The binder covers a surface of a VOC family protein from Bacillaceae where a few β-strands are flanked by loops rich in tryptophan, with charged side chains around the edge. The starting design is a 76-residue minibinder of three helices. All structures and binding effects described here come from computation, and none has been measured in the laboratory.

Target sequence: MRSITKEIGHDTSNKKLPYTHLPVTDLDKSVDFWIEHFDCVFGDDHQPETKTALLRVENGLWLFLYETDEMPRKATWKKGALRNSDDAQIFAATLNVKDPHHLYKRLKEHGVQFGEFREVWIGHAFDCFDPDGNKFNIWGGEWKEN

Starting design: MKKFSKIELYKIMLELLEELAEENGISSELIYANFNEISDEAYGLFKERIKEDDYSLEAVKKILREILKEFVEELQ

Co-folded model of the target and the binder:
Amino acid sequence: MRSITKEIGHDTSNKKLPYTHLPVTDLDKSVDFWIEHFDCVFGDDHQPETKTALLRVENGLWLFLYETDEMPRKATWKKGALRNSDDAQIFAATLNVKDPHHLYKRLKEHGVQFGEFREVWIGHAFDCFDPDGNKFNIWGGEWKEN
Amino acid sequence: MKKFSKIELYKIMLELLEELAEENGISSELIYANFNEISDEAYGLFKERIKEDDYSLEAVKKILREILKEFVEELQ
């Protein structure tokens, strides 16, 4: 959920559920990852034969997982585009979470692949990777002044 | 001289990013996913390029748009 973007961004973008579409190679494995580490719940009656899953993260973000044999190429920023990072992978999504410190500790204890916990211009963030190497920005902050 | 606050600059950047994304056929979801990274870098570059004696909304938008265009092109 991104309340600060209500007047400029997200509030003007669409009238459907804001899904993040996530390609995965093994749907069951990816569903288990999200449920175990992020306490996701299914957003509908799950039917595994469709090779898709709709998951809801706390705070209202929706993940639409689809199984594919042809994983999209993971894009990276060109050299020099980010001053502090070379070859950084472009985020597939930002997950806005209420308590990023607790989640960071939990993921560390579970051995999930993640990056450095850092302060950003509002709040805190860290990188997280799913089993297929999709990169996520885990962000604990709100756009103030909304 | 009236300077925009950091929050005002970030709102301007988001508006410009959405315009650039539409022009280049890039989804809003991809903009939102990478906004913190893009805006952090763009803010730093903006502070280096803006002139205090040429500080207007037009100048701010022109500089920010030039910076943001390169990031948007990488999302294609």
């Amino acid at each position: 959920m991104r309340s600060i973007t209500k007047e400029i961004g997200h509030d003007t973008s669409n009238k459907k559920l804001p899904y993040t579409h996530l390609p995965v190679t093994d749907l069951d494995k990816s569903v288990d990852f999200w449920i175990e580490h992020f306490d996701c719940v299914f957003g509908d009656d799950h039917q595994p034969e469709t090779k898709t899953a709709l998951l809801r993260v706390e705070n209202g973000l929706w993940l639409f997982l689809y199984e594919t044999d042809e994983m999209p190429r993971k894009a990276t920023w060109k050299k020099g585009a980010l001053r502090n990072s070379d070859d950084a992978q472009i985020f597939a999504a930002t997950l806005n979470v209420k308590d990023p410190h607790h989640l960071y500790k939990r993921l560390k204890e579970h051995g999930v692949q993640f990056g450095e916990f850092r302060e950003v211009w509002i709040g805190h963030a860290f990188d997280c990777f799913d089993p297929d190497g999709n990169k996520f920005n885990i962000w604990g902050g709100e756009w103030k002044e909304n | 001289m009236k300077k925009f606050s950091k929050i005002e600059l970030y709102k301007i950047m988001l508006e410009l990013l959405e315009e650039l994304a539409e022009e280049n056929g890039i989804s809003s979801e991809l903009i939102y996913a990478n906004f913190n990274e893009i805006s952090d870098e763009a803010y730093g570059l903006f502070k280096e390029r803006i002139k205090e004696d040429d500080y207007s909304l037009e100048a701010v938008k022109k500089i920010l748009r030039e910076i943001l265009k390169e990031f948007v092109e990488e999302l294609q």

At the outset, the binder's second helix makes most of the contacts, reaching target Trp77, Leu82, Arg83, Phe91, Ala93, Thr94, Trp121 and Trp143. The first helix touches target Trp121, and the third lies against Trp77, Lys78 and Ile90. Each variant is built on and compared with the working design, the best one so far, and substitutions always refer to the binder.

Asn34→Phe, in the second helix, is predicted to be harmful. Asn34 rests against target Trp77 and Phe91 and hydrogen bonds to the Phe91 backbone. With phenylalanine, the binder can no longer be placed reliably. The ring cannot form that bond, which probably matters more than any fit with its aromatic neighbors.

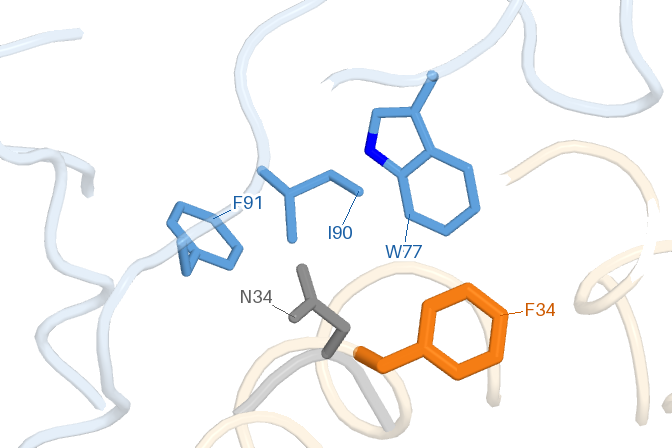
Asn34→Phe near target Trp77, Ile90 and Phe91, with the old side chain in gray, the new one in orange and target residues in blue. Dashes in these pictures mark polar contacts in a single prediction; the description keeps to bonds found in a majority of the models.

Glu18→Gln, in the first helix, leaves predicted binding about the same. Neither residue keeps a lasting contact with the target, so the charge removed seems to contribute little.

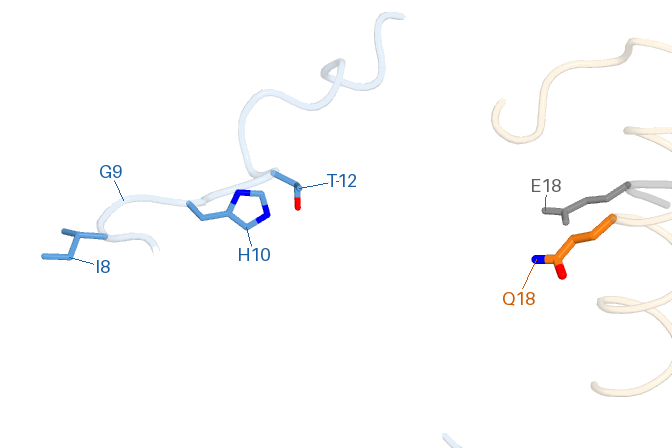
Glu18→Gln with target Ile8, Gly9, His10 and Thr12.

With Tyr10→Glu, the modelled interface deteriorates. Tyr10 lies against target Trp121 from the first helix, whereas the glutamate variant has no dependable binding position. A short, negatively charged side chain is probably a poor partner for the face of an indole ring.

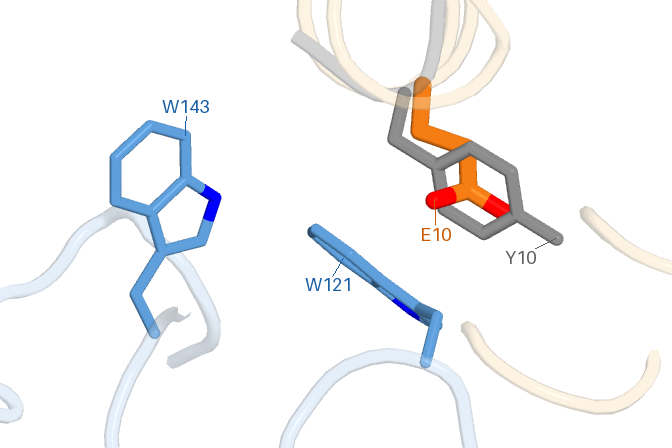
Tyr10→Glu with target Trp121 and Trp143.

Asn34→Val ranks lower than the working design, and the binder's placement again becomes uncertain. Valine is close to asparagine in size, so bulk alone is unlikely to explain the losses here. Like phenylalanine, it lacks the amide that bonds to the target's Phe91 backbone.

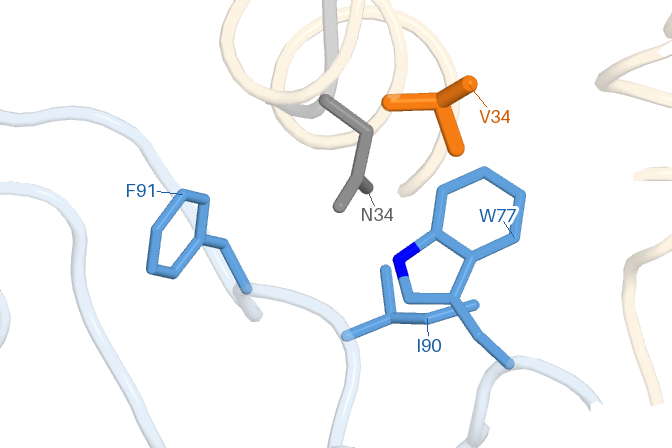
Asn34→Val with target Trp77, Ile90 and Phe91.

Glu18→Tyr is predicted to be harmless, though no better. The tyrosine finds no stable partner on the target. The binder does move, bringing its Tyr32 against target Thr94 and Trp139 while its Glu48 loses a salt bridge to target Arg83, and these changes may offset each other.

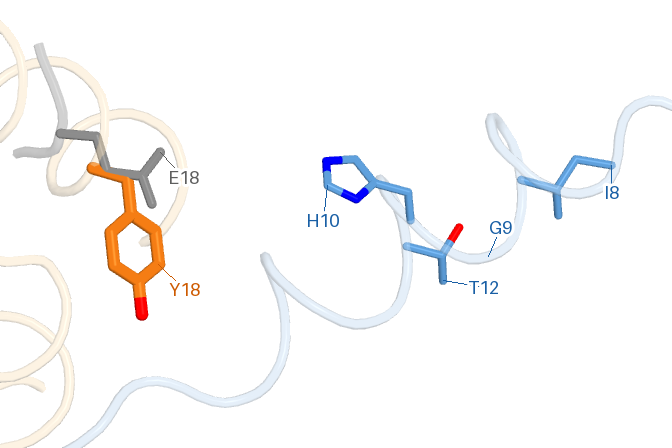
Glu18→Tyr with target Ile8, Gly9, His10 and Thr12.

Leu14→Asn/Asn34→Met is predicted to destabilize the complex. Leu14, in the first helix, has no persistent target contact to lose, while methionine removes the amide at position 34. No reliable arrangement emerges for the pair. This fits the other nonpolar replacements of Asn34, but a polar residue at 14 could also disturb the binder's fold.

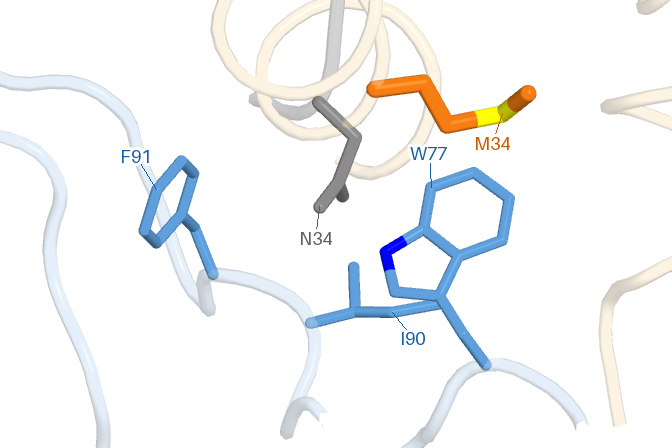
Asn34→Met with target Trp77, Ile90 and Phe91.

Leu75→Trp, in the third helix, makes no clear difference to the ranking. The larger side chain touches the same target residues, Trp77 and Ile90, but the binder repositions. Its Ser39 and Asp40 reach target Trp121, and its Glu41 trades a salt bridge with target Arg83 for a hydrogen bond to the Asn84 backbone. Binder Asn34 and Glu74 lose their packing with Trp77, so the bulk appears only to redistribute contacts.

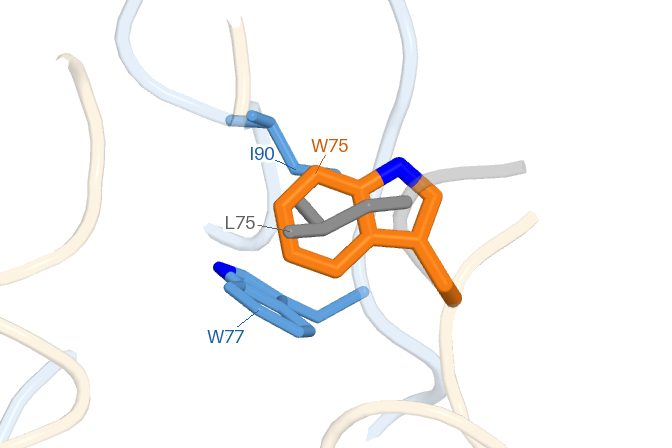
Leu75→Trp with target Trp77 and Ile90.

Asp40→Glu, in the second helix, is predicted to be helpful. Aspartate makes no consistent contact, whereas glutamate, with the same charge and an extra methylene, reaches target Trp121. The binder also settles differently: its Lys6 hydrogen bonds to the Trp121 backbone, and both Lys6 and Tyr10 meet target Ile122. The gain plausibly comes from this closer engagement of the loop. The variant becomes the working design.

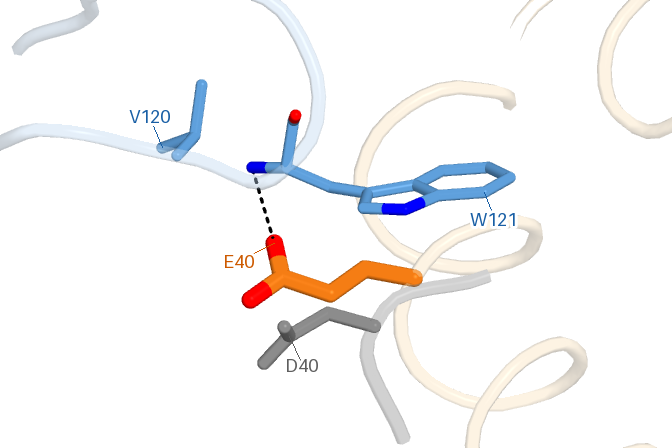
Asp40→Glu with target Val120 and Trp121.

Tyr10→Lys/Glu40→Arg ranks level with the working design and is not kept. Lys10 retains the tyrosine's contacts with target Trp121 and Trp143 but not Ile122. Arg40 leaves Trp121 and sits near the like charge of target Arg118, and binder Lys6 loses its hold on Trp121 and Ile122. These losses do not explain the even result. Lysine's long chain and positive charge may suit tryptophan rings in a way that glutamate at position 10 does not.

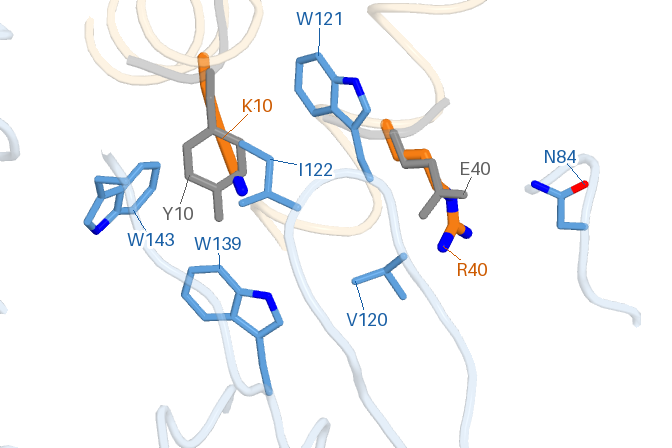
Tyr10→Lys/Glu40→Arg with target Asn84, Val120, Trp121, Ile122, Trp139 and Trp143.

Glu18→Asp has no appreciable predicted effect. Like glutamate, glutamine and tyrosine, aspartate forms no regular contact from this position, which appears to lie outside the interface.

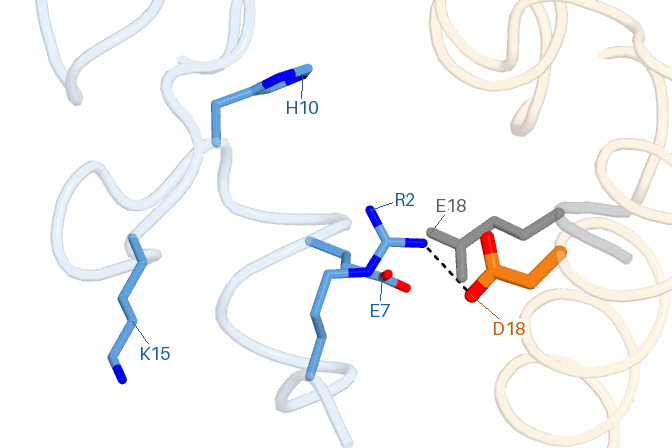
Glu18→Asp with target Arg2, Glu7, His10 and Lys15.

For Leu57→Lys, in the third helix, predicted binding is essentially unchanged. Neither side chain engages the target consistently, so the added charge has no evident partner.

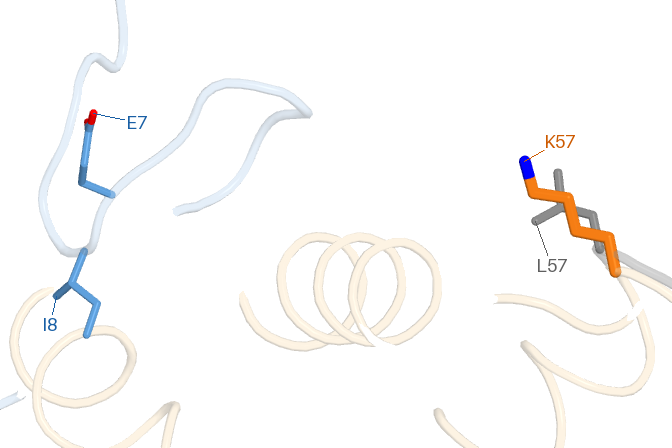
Leu57→Lys with target Glu7 and Ile8.

Leu14→Phe is predicted to be neutral. Leu14 touches target Trp143 in the current working design, and phenylalanine meets target Ile4 instead, while binder Glu40 gains contact with target Val120. One nonpolar contact seems simply to replace another, and leucine stays.

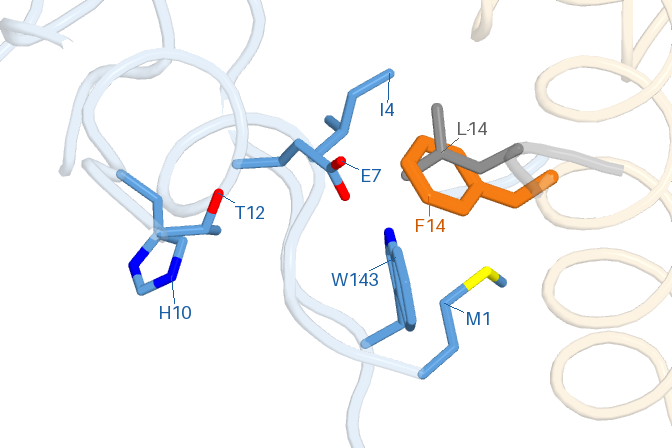
Leu14→Phe with target Met1, Ile4, Glu7, His10, Thr12 and Trp143.

With Ile7→Arg/Glu74→Ala, the modelled interface improves. Ile7, in the first helix, only grazes target Ile122, Glu142 and Trp143, whereas arginine lies along Trp143 and forms a salt bridge with Glu145. In the third helix, Ala74 gives up the glutamate's packing against target Lys78 but still touches Trp77 and hydrogen bonds to Lys78, backbone to backbone. Binder Glu37 and Ser39 gain hydrogen bonds to target Trp77 and Trp121, respectively. The new charge pair is a plausible contributor, but neither substitution is tested alone. Both enter the working design.

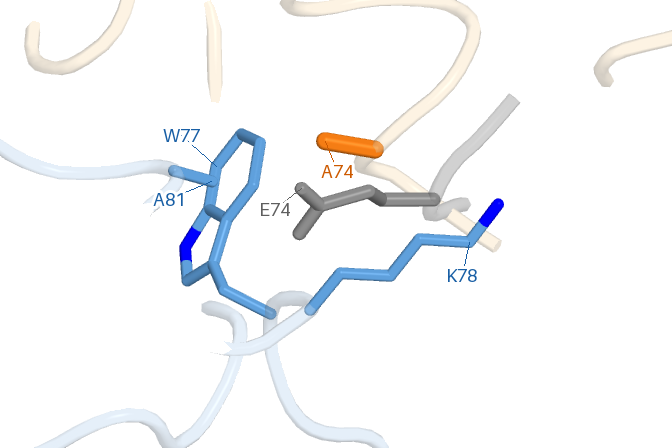
Glu74→Ala with target Trp77, Lys78 and Ala81.

Ala74→Met is predicted to be strongly harmful. Methionine touches more of the target, adding Lys78 and Ala81 to Trp77, but the backbone hydrogen bond to Lys78 disappears. Further away, binder Arg7 loses its salt bridge with target Glu145 and binder Glu29 leaves target Thr20 and His21, although binder Glu37 gains a salt bridge with target Arg118. Both glutamate and alanine at 74 bond to the Lys78 backbone, which suggests that this link is worth more than extra nonpolar contact.

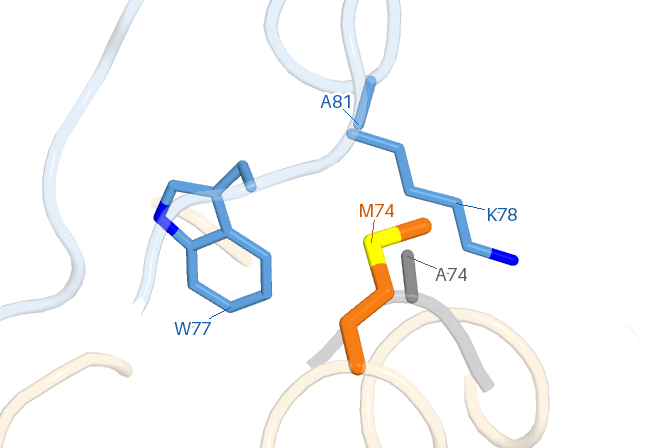
Ala74→Met with target Trp77, Lys78 and Ala81.

Asn36→Ile, in the second helix, is predicted to stabilize the complex. In the working design, Asn36 touches only target Trp139. Isoleucine keeps that contact and adds Val120 and Ile122, a nonpolar cluster that probably suits a branched hydrocarbon better than an amide. Binder Arg7 also gains a hydrogen bond to target Glu145 through its backbone. The improvement comes even though binder Glu29 loses target Thr20 and His21, and binder Glu37 its hydrogen bond to Trp77. Ile36 is carried forward.

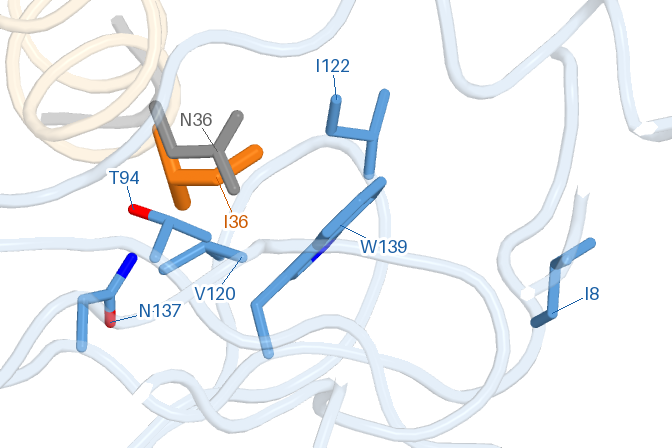
Asn36→Ile with target Ile8, Thr94, Val120, Ile122, Asn137 and Trp139.

Asn34→Gln/Lys62→Arg is predicted to be harmless but brings no gain, and is not retained. Glutamine preserves the contacts with target Trp77 and Phe91, including the backbone hydrogen bond, and also reaches Ile90. Position 62, in the third helix, stays clear of the target with either residue. The result supports the inference that position 34 needs an amide, with some freedom in length.

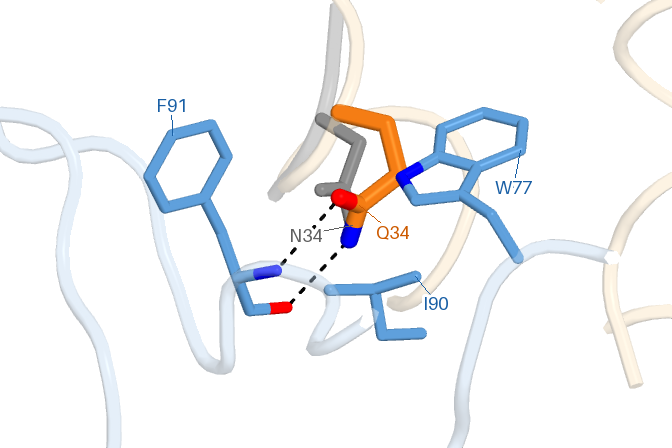
Asn34→Gln with target Trp77, Ile90 and Phe91.

For Asn34→Gln/Ser39→Thr, predicted binding is much weaker. Gln34 makes the same contacts as in the preceding variant, and Thr39, like serine, touches and hydrogen bonds to target Trp121. Binder Phe35 and Glu40 even gain packing with target Thr94 and Trp121, respectively. However, binder Lys6 loses its hydrogen bonds to the backbones of target Trp121 and Lys144, along with its contact with Trp143. Because Gln34 is tolerated alongside Arg62, threonine is the likelier cause, although it is not tested alone. Its extra methyl group may disturb the fit of the neighboring first helix.

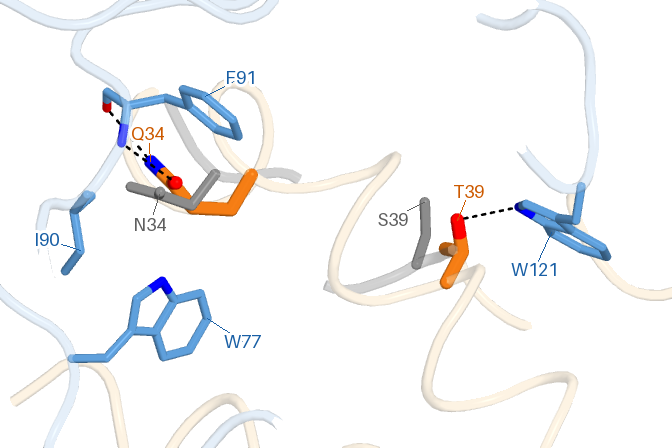
Asn34→Gln/Ser39→Thr with target Trp77, Ile90, Phe91 and Trp121.

The best design overall carries Ile7→Arg/Asn36→Ile/Asp40→Glu/Glu74→Ala. It ranks far higher than the starting design, and its interface is modelled with confidence.

Final design: MKKFSKRELYKIMLELLEELAEENGISSELIYANFIEISEEAYGLFKERIKEDDYSLEAVKKILREILKEFVEALQ

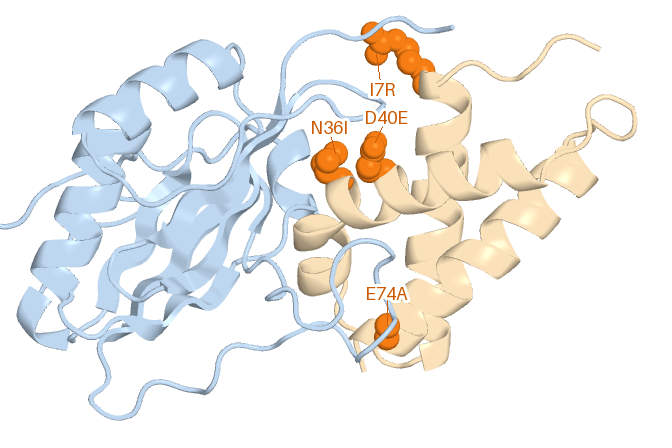
The whole final complex, with the target in pale blue, the binder in pale orange and the side chains that differ from the start as orange spheres.

The predictions favor a binder that grips two tryptophan-centered patches of this target. Around target Trp77 and Phe91, they favor an amide at binder position 34 to bond to the Phe91 backbone, supported by nonpolar Ile38, Phe71 and Leu75. Position 74 does well with alanine, which keeps contact with Trp77. Beside this patch, binder Glu41 touches target Leu82 and Arg83, and binder Glu48 pairs with the charge of Arg83.

Around target Trp121, the predictions favor a nonpolar side chain at binder position 36 against Val120, Ile122 and Trp139, a small hydroxyl-bearing serine at 39, and the reach of glutamate over aspartate at 40. From the first helix, tyrosine at 10 covers Trp121, with lysine a possible alternative, while Lys6 bonds to the target backbone and Arg7 pairs with target Glu145. Positions 18, 57 and 62 tolerate the changes tried, and larger rings at 14 and 75 add no predicted benefit. The models argue against nonpolar residues at 34, glutamate at 10, methionine at 74 and probably threonine at 39. Added side-chain contact is not in itself a predicted gain, particularly when hydrogen bonds to the target's backbone are lost along the way.